# Changing an antibody against an acyl-CoA thioester hydrolase

The surface this antibody covers is built from two helical stretches and the loops that follow them, and it mixes leucine and alanine side chains with acidic and polar ones. It belongs to an acyl-CoA thioester hydrolase from Arcobacteraceae.

Target sequence: MQIRVYYEDTDAGGVVYHANYLKYCERARSEFFFQAGLTPVIDDAHFVIRKMDCDFLKSAFFADMLDVTSRIEIINRASFVMIQEIKRNGEVLFRTRATLVLAKDGKPKKIDSNIKDLLQSLFAKIEQ

Starting antibody Fv: VH: QVQLVQSGAEVKKPGASVKVSCKASGYTFTSSKINWMRQAPGQGLEWMGWIDPRYGTTTYADKFQGRVTFTLDTSISTAYMELSRLRSDDTAVYYCARDGIVGGSRNYWGQGTLVTVSS VL: DVVMTQSPLSLPVTLGQPASISCRSSQSLEAINDINLLHWYLQKPGQSPQLLIYLNKFRVSGVPDRFSGSGSGTDFTLKISRVEAEDVGVYYCMQSLQQPFTFGQGTKLEIK

Every structure and binding effect described here is computed rather than measured. Binder residues are marked VH or VL and numbered sequentially along each chain. Each step is made on the baseline, the best design so far, and compared with it.

## Valine in place of VL Asn33, tryptophan in place of VL Leu55

How does this pair rate as a change to binding?

Harmful, most likely. In the baseline, VL Asn33 in CDR-L1 hydrogen-bonds to the backbone of target Ser121 and Leu122, while VL Leu55 in CDR-L2 rests against target Leu38. The variant cannot be placed reliably. Valine's side chain makes no hydrogen bonds and tryptophan needs much more room, so either could be responsible.

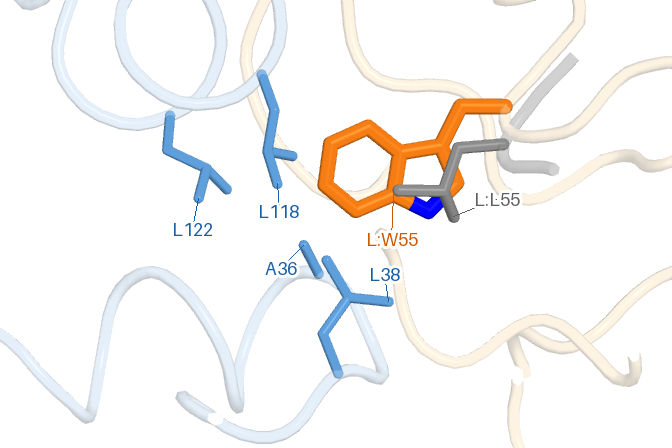
Tryptophan (orange) in place of VL Leu55 (gray), with target Ala36, Leu38, Leu118 and Leu122 in blue. These views use one predicted model apiece and draw its polar contacts as dashes; a bond that most other predictions lack is treated as absent in the text.

## Arginine in place of VH Gly103, leucine in place of VH Arg106

What happens to binding with these CDR-H3 changes?

It is predicted to weaken. VH Gly103 has no lasting contact, while VH Arg106 forms a salt bridge with target Asp43. Leucine cannot pair with that charge, and replacing glycine may restrict the loop. With no dependable model of the complex, the cause stays open.

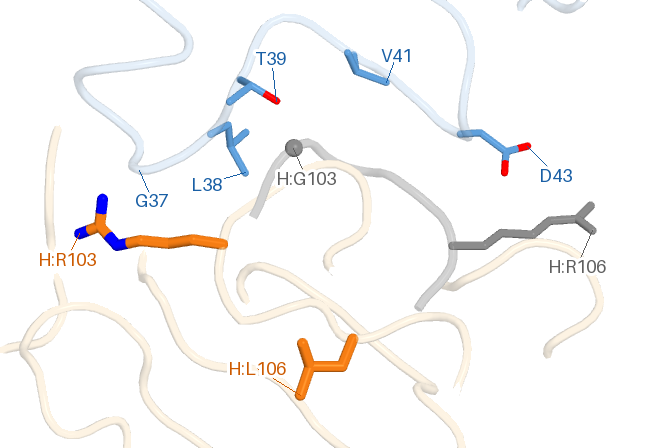
Arginine in place of VH Gly103 and leucine in place of VH Arg106, laid onto the earlier pose near target Leu38, Val41 and Asp43.

## Histidine in place of VH Val102, asparagine in place of VL Ile32

How does this variant fare against the baseline?

It fares worse in the prediction. VH Val102 lies against target Gly37 and Leu38, and VL Ile32 against target Gln35 and Ala36. Both changes make a hydrophobic contact more polar, which may be why no convincing bound arrangement emerges.

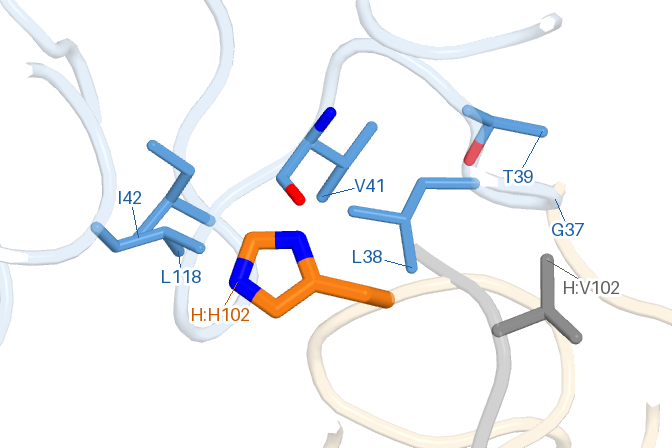
Histidine in place of VH Val102, laid onto the earlier pose near target Gly37, Leu38 and Leu118.

## Arginine in place of VH Ser105

How should this change be rated for binding?

Neutral, most likely. VH Ser105 in CDR-H3 only grazes target Val41, Asp43 and Asp44. Arginine settles against that valine but forms no salt bridge with either aspartate, so its charge appears to go unused. The change is not kept.

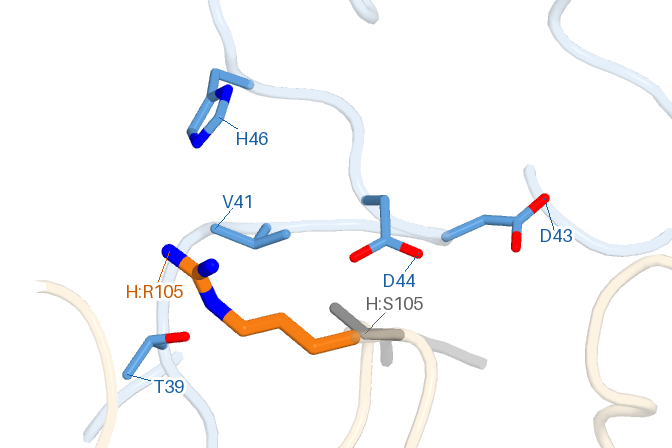
Arginine in place of VH Ser105, with target Val41, Asp43 and Asp44.

## Tyrosine in place of VH Ser105

What happens if the same position takes tyrosine?

Predicted binding gets weaker. Serine's faint contacts give way to a complex that cannot be modelled with confidence. Since arginine is tolerated, size alone is an unlikely cause; a rigid ring may be harder to accommodate than a flexible chain.

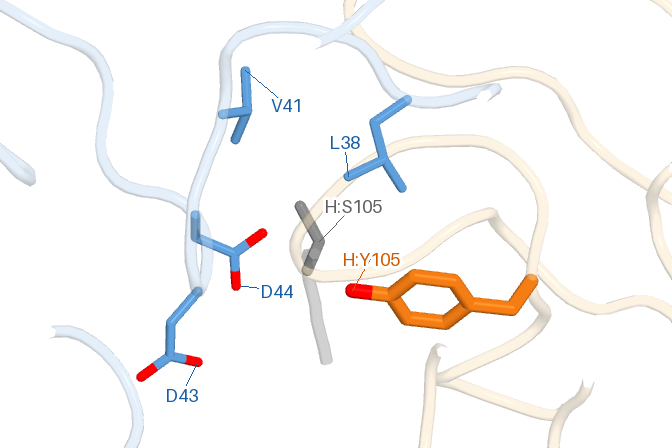
Tyrosine in place of VH Ser105, laid onto the earlier pose near target Val41, Asp43 and Asp44.

## Histidine in place of VH Gly103, tyrosine in place of VL Ile35

How does this pair compare with the baseline?

It is computed to fare worse. VL Ile35 sits against target Ser121 and Leu122, whereas VH Gly103 holds no steady contact. Either new ring might crowd the interface or reshape its loop, but the variant's placement is too uncertain to tell.

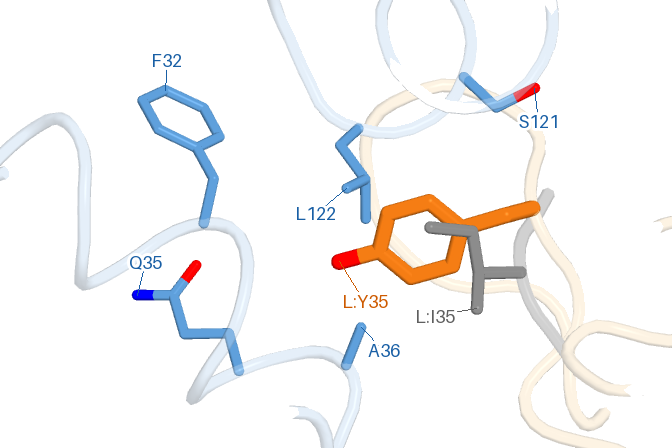
Tyrosine in place of VL Ile35, with target Ala36, Ser121 and Leu122.

## Tryptophan in place of VL Leu37, tyrosine in place of VL Phe58

What is the verdict on these light-chain changes?

Harmful, by the prediction. VL Leu37 just brushes target Ala36 and Gly37, and VL Phe58 lies along target Asn114, Asp117 and Leu118. The variant has no reliable pose. Tryptophan adds far more bulk than tyrosine's hydroxyl does, but this step cannot separate their effects.

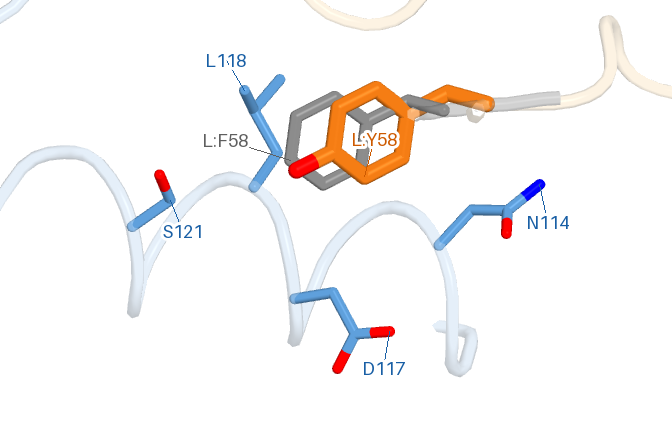
Tyrosine in place of VL Phe58, with target Asn114, Asp117, Leu118 and Ser121.

## Leucine in place of VH Tyr108, glutamine in place of VL Tyr54

What happens to binding when both tyrosines are replaced?

Very little, according to the model. VH Tyr108 loses its hydrogen bond to target Asp44, and the framework residue VL Tyr54 trades packing against target Leu118 for a glancing touch on Leu38. The binder shifts, bringing VH Ile101, VH Val102 and VL Ile32 against target Ile42, Leu118 and Phe32, respectively. These gains may offset the losses. The baseline stands.

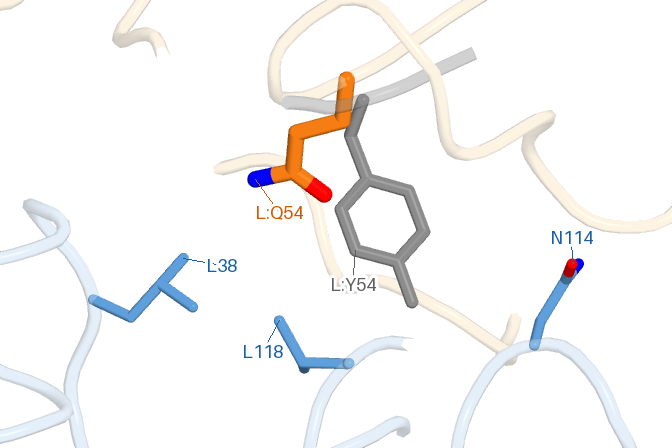
Glutamine in place of VL Tyr54, with target Leu38, Asn114 and Leu118.

## Valine in place of VH Gly103

How does the binder fare with valine here?

About equally, in the prediction. Unlike glycine, valine just reaches target Leu38 and Val41, but neighbouring VH Val102 loses its hold on that leucine. One contact seems to be exchanged for another, and the change is not carried forward.

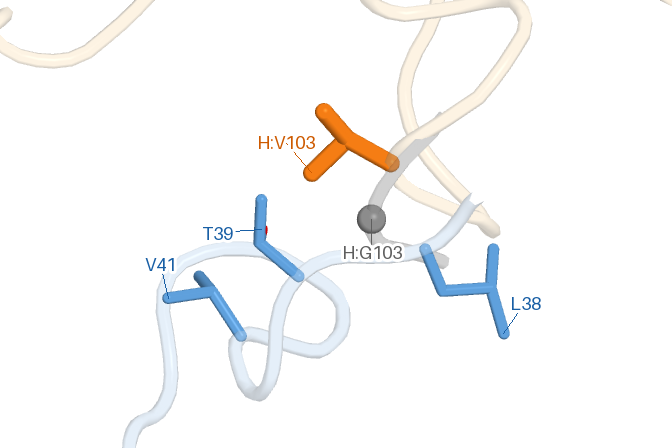
Valine in place of VH Gly103, with target Leu38, Thr39 and Val41.

## Methionine in place of VL Ile35, tyrosine in place of VL Phe58

How does this combination rate for binding?

Harmful, most likely. VL Ile35 and VL Phe58 both lean on the target's helical stretch from Asn114 to Leu122, and with both changed no trustworthy pose appears. Flexible methionine might fit less snugly than branched isoleucine, though neither change is tested alone here.

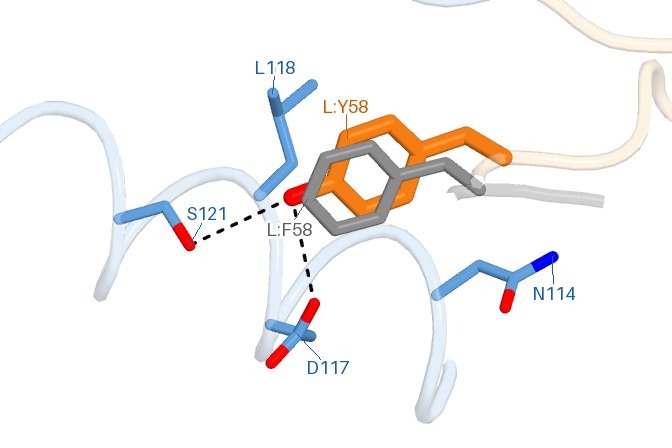
Tyrosine in place of VL Phe58, beside target Asn114, Asp117, Leu118 and Ser121.

## Threonine in place of VH Gly104, lysine in place of VL Ile32

What does this pair do to binding?

Predicted binding is roughly unchanged. Where glycine had no steady contact, VH Thr104 meets target Leu38 and Ile42 and hydrogen-bonds to the backbone of target Val41 and Asp43. However, VL Lys32 gives up isoleucine's packing and only skims target Gln35, while VL Asn33 loses its bond to target Ser121. The effects may cancel, and neither change is kept.

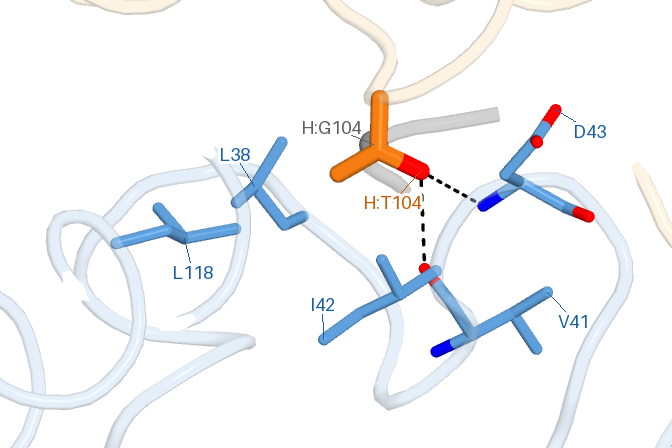
Threonine in place of VH Gly104, with target Leu38, Val41, Ile42 and Asp43.

## Valine in place of VH Ile101, glycine in place of VH Asn107

How does this CDR-H3 variant fare against the baseline?

It is predicted to fare better, and both changes enter the baseline. VH Ile101 scarcely reaches target Leu38, whereas VH Val101 makes a backbone-to-backbone hydrogen bond with target Asp43. VH position 107 has no steady contact before or after. Smaller side chains may let the loop's backbone settle closer, but the credit belongs to the pair.

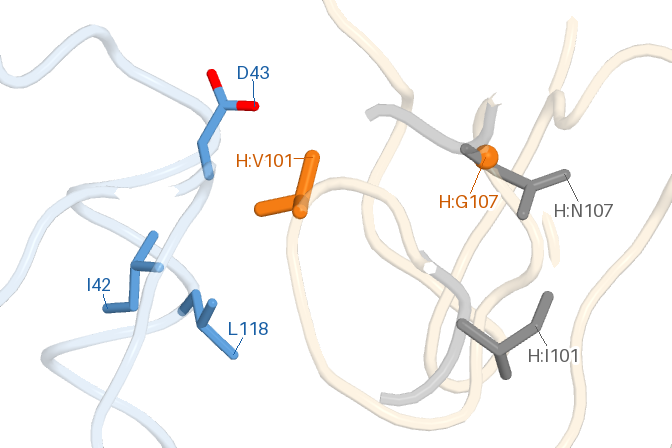
Valine in place of VH Ile101 and glycine in place of VH Asn107, with the old binder laid onto the new pose near target Ile42, Asp43 and Leu118.

## Isoleucine in place of VL Phe58

How does this single change rate for binding?

Very harmful, by the prediction. The ring of VL Phe58 covers target Asp117 and Leu118, and with isoleucine the binder finds no dependable position. A shorter, branched side chain probably cannot span this helical face as an aromatic ring does. Phenylalanine stays.

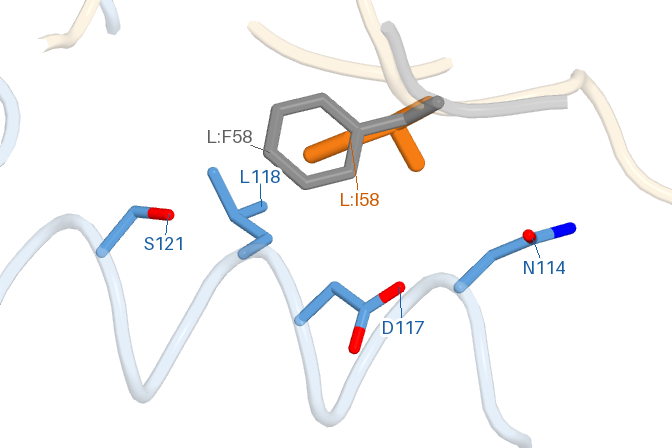
Isoleucine in place of VL Phe58, with target Asn114, Asp117 and Leu118.

## Leucine in place of VH Arg106, asparagine in place of VL Arg59

What happens to binding when these arginines are replaced?

It is predicted to improve, and both changes are kept. In this baseline VH Arg106 no longer has a steady contact, and leucine gains none. VL Asn59 preserves the backbone hydrogen bond to target Asn114. Elsewhere, VL Leu55 gains target Leu118 and VL Phe58 gains target Asn114, while VL Asn33 loses bonds to the backbone of target Leu122 and Ala124. These mixed shifts do not clearly explain the result.

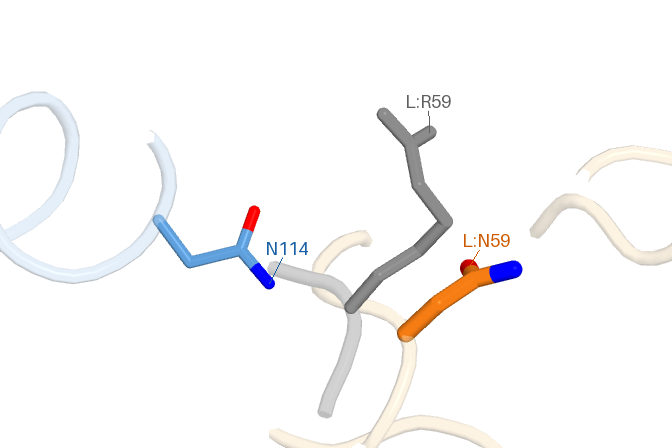
Asparagine in place of VL Arg59, with target Asn114.

## Phenylalanine in place of VL Ile32

How does the binder fare with this ring in CDR-L1?

About equally, as computed. Phenylalanine keeps isoleucine's contacts with target Gln35 and Ala36 and adds target Phe32. There seems to be room for the ring but little reward, so the baseline is unchanged.

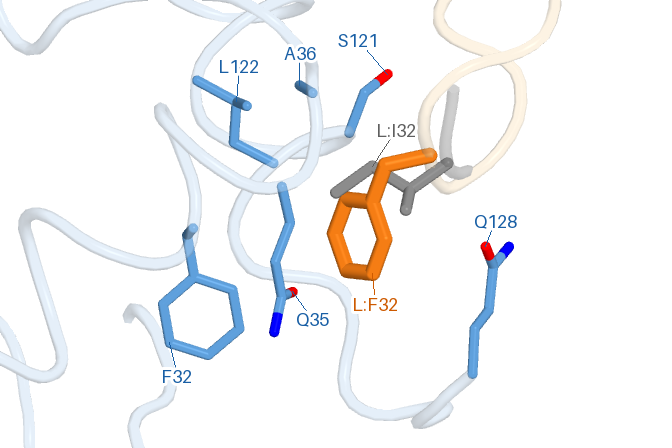
Phenylalanine in place of VL Ile32, with target Phe32, Gln35 and Ala36.

## Tyrosine in place of VL Phe58

How does this change rate on its own?

Beneficial, most likely, and it joins the baseline. Tyrosine retains the ring's contacts with target Asn114, Asp117 and Leu118, and adds hydrogen bonds to that aspartate and the leucine's backbone. VL Lys57 also gains a salt bridge with target Asp117, and VL Leu55 meets target Leu38. The earlier losses with this tyrosine may therefore reflect its partner changes or the older baseline.

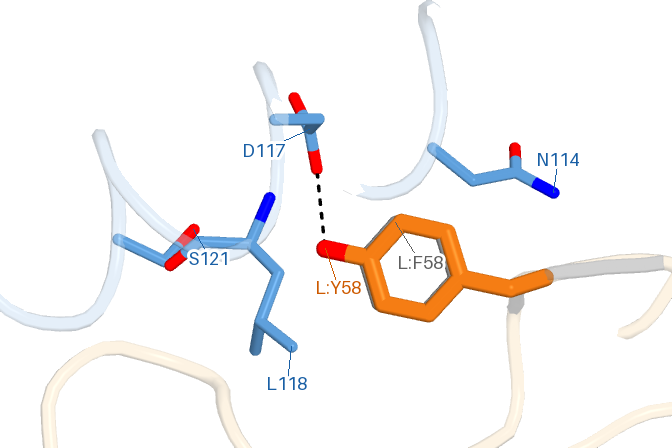
Tyrosine in place of VL Phe58, shown with target Asn114, Asp117 and Leu118.

## Tryptophan in place of VL Ile32, glutamate in place of VL Tyr54

What happens to binding with this pair?

It is expected to weaken, and neither change is kept. VL Trp32 retains target Ala36, adding target Gln35 and a hydrogen bond to the backbone of target Leu122. VH Thr28 and VH Ser31 gain contacts too. But VL Glu54 loses tyrosine's light touch on target Asn114, and VL Leu55 comes away from target Leu38 and Leu118. That lost hydrophobic packing may outweigh the gains.

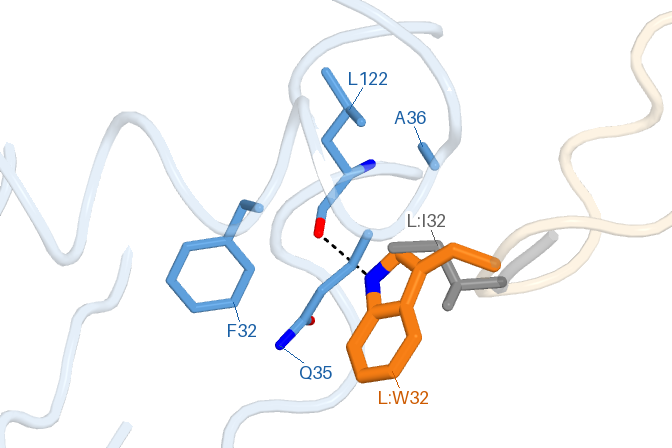
Tryptophan in place of VL Ile32, with target Gln35, Ala36 and Leu122.

## The resulting design

Which design comes out best overall?

It has valine in place of VH Ile101, leucine in place of VH Arg106, glycine in place of VH Asn107, tyrosine in place of VL Phe58 and asparagine in place of VL Arg59. It is predicted to bind far better than the start, with a confidently modelled interface.

Final sequence: VH: QVQLVQSGAEVKKPGASVKVSCKASGYTFTSSKINWMRQAPGQGLEWMGWIDPRYGTTTYADKFQGRVTFTLDTSISTAYMELSRLRSDDTAVYYCARDGVVGGSLGYWGQGTLVTVSS VL: DVVMTQSPLSLPVTLGQPASISCRSSQSLEAINDINLLHWYLQKPGQSPQLLIYLNKYNVSGVPDRFSGSGSGTDFTLKISRVEAEDVGVYYCMQSLQQPFTFGQGTKLEIK

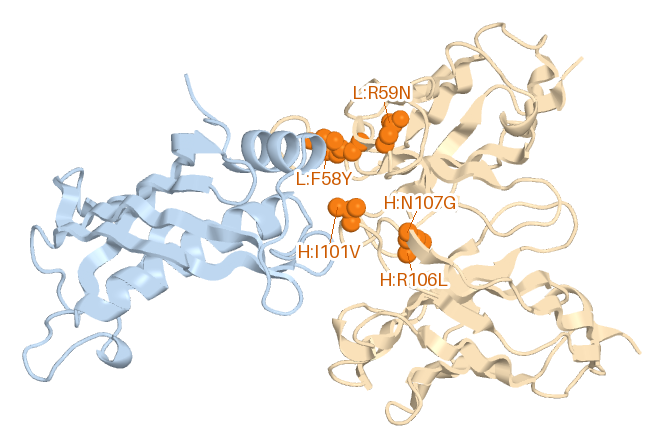
The whole final complex, with the target pale blue, the binder pale orange and side chains that differ from the start as orange spheres.

## What does this target want from a binder?

The predictions favor an aromatic ring at VL position 58, preferably tyrosine, which both covers and hydrogen-bonds to the target helix around Asp117. Beside it, VL Lys57 supplies a complementary charge, and VL Asn59 bonds through its backbone to target Asn114.

They also favor aliphatic side chains over target Ala36, Leu38, Leu118 and Leu122, supplied by VL Ala31, Ile32, Ile35, Leu37 and Leu55 and by VH Val102. Polar contacts complete the interface: VL Asn33 bonds to the backbone of target Ser121, VH Arg98 pairs with target Asp44, and the backbone of VH Val101 meets that of target Asp43.

The clearest things to avoid are isoleucine at VL position 58 and tyrosine at VH position 105. Large rings at VL positions 35, 37 and 55 are also disfavored, though the evidence comes only from paired changes. Extra contacts alone are a poor guide, since several variants gain them without any predicted benefit.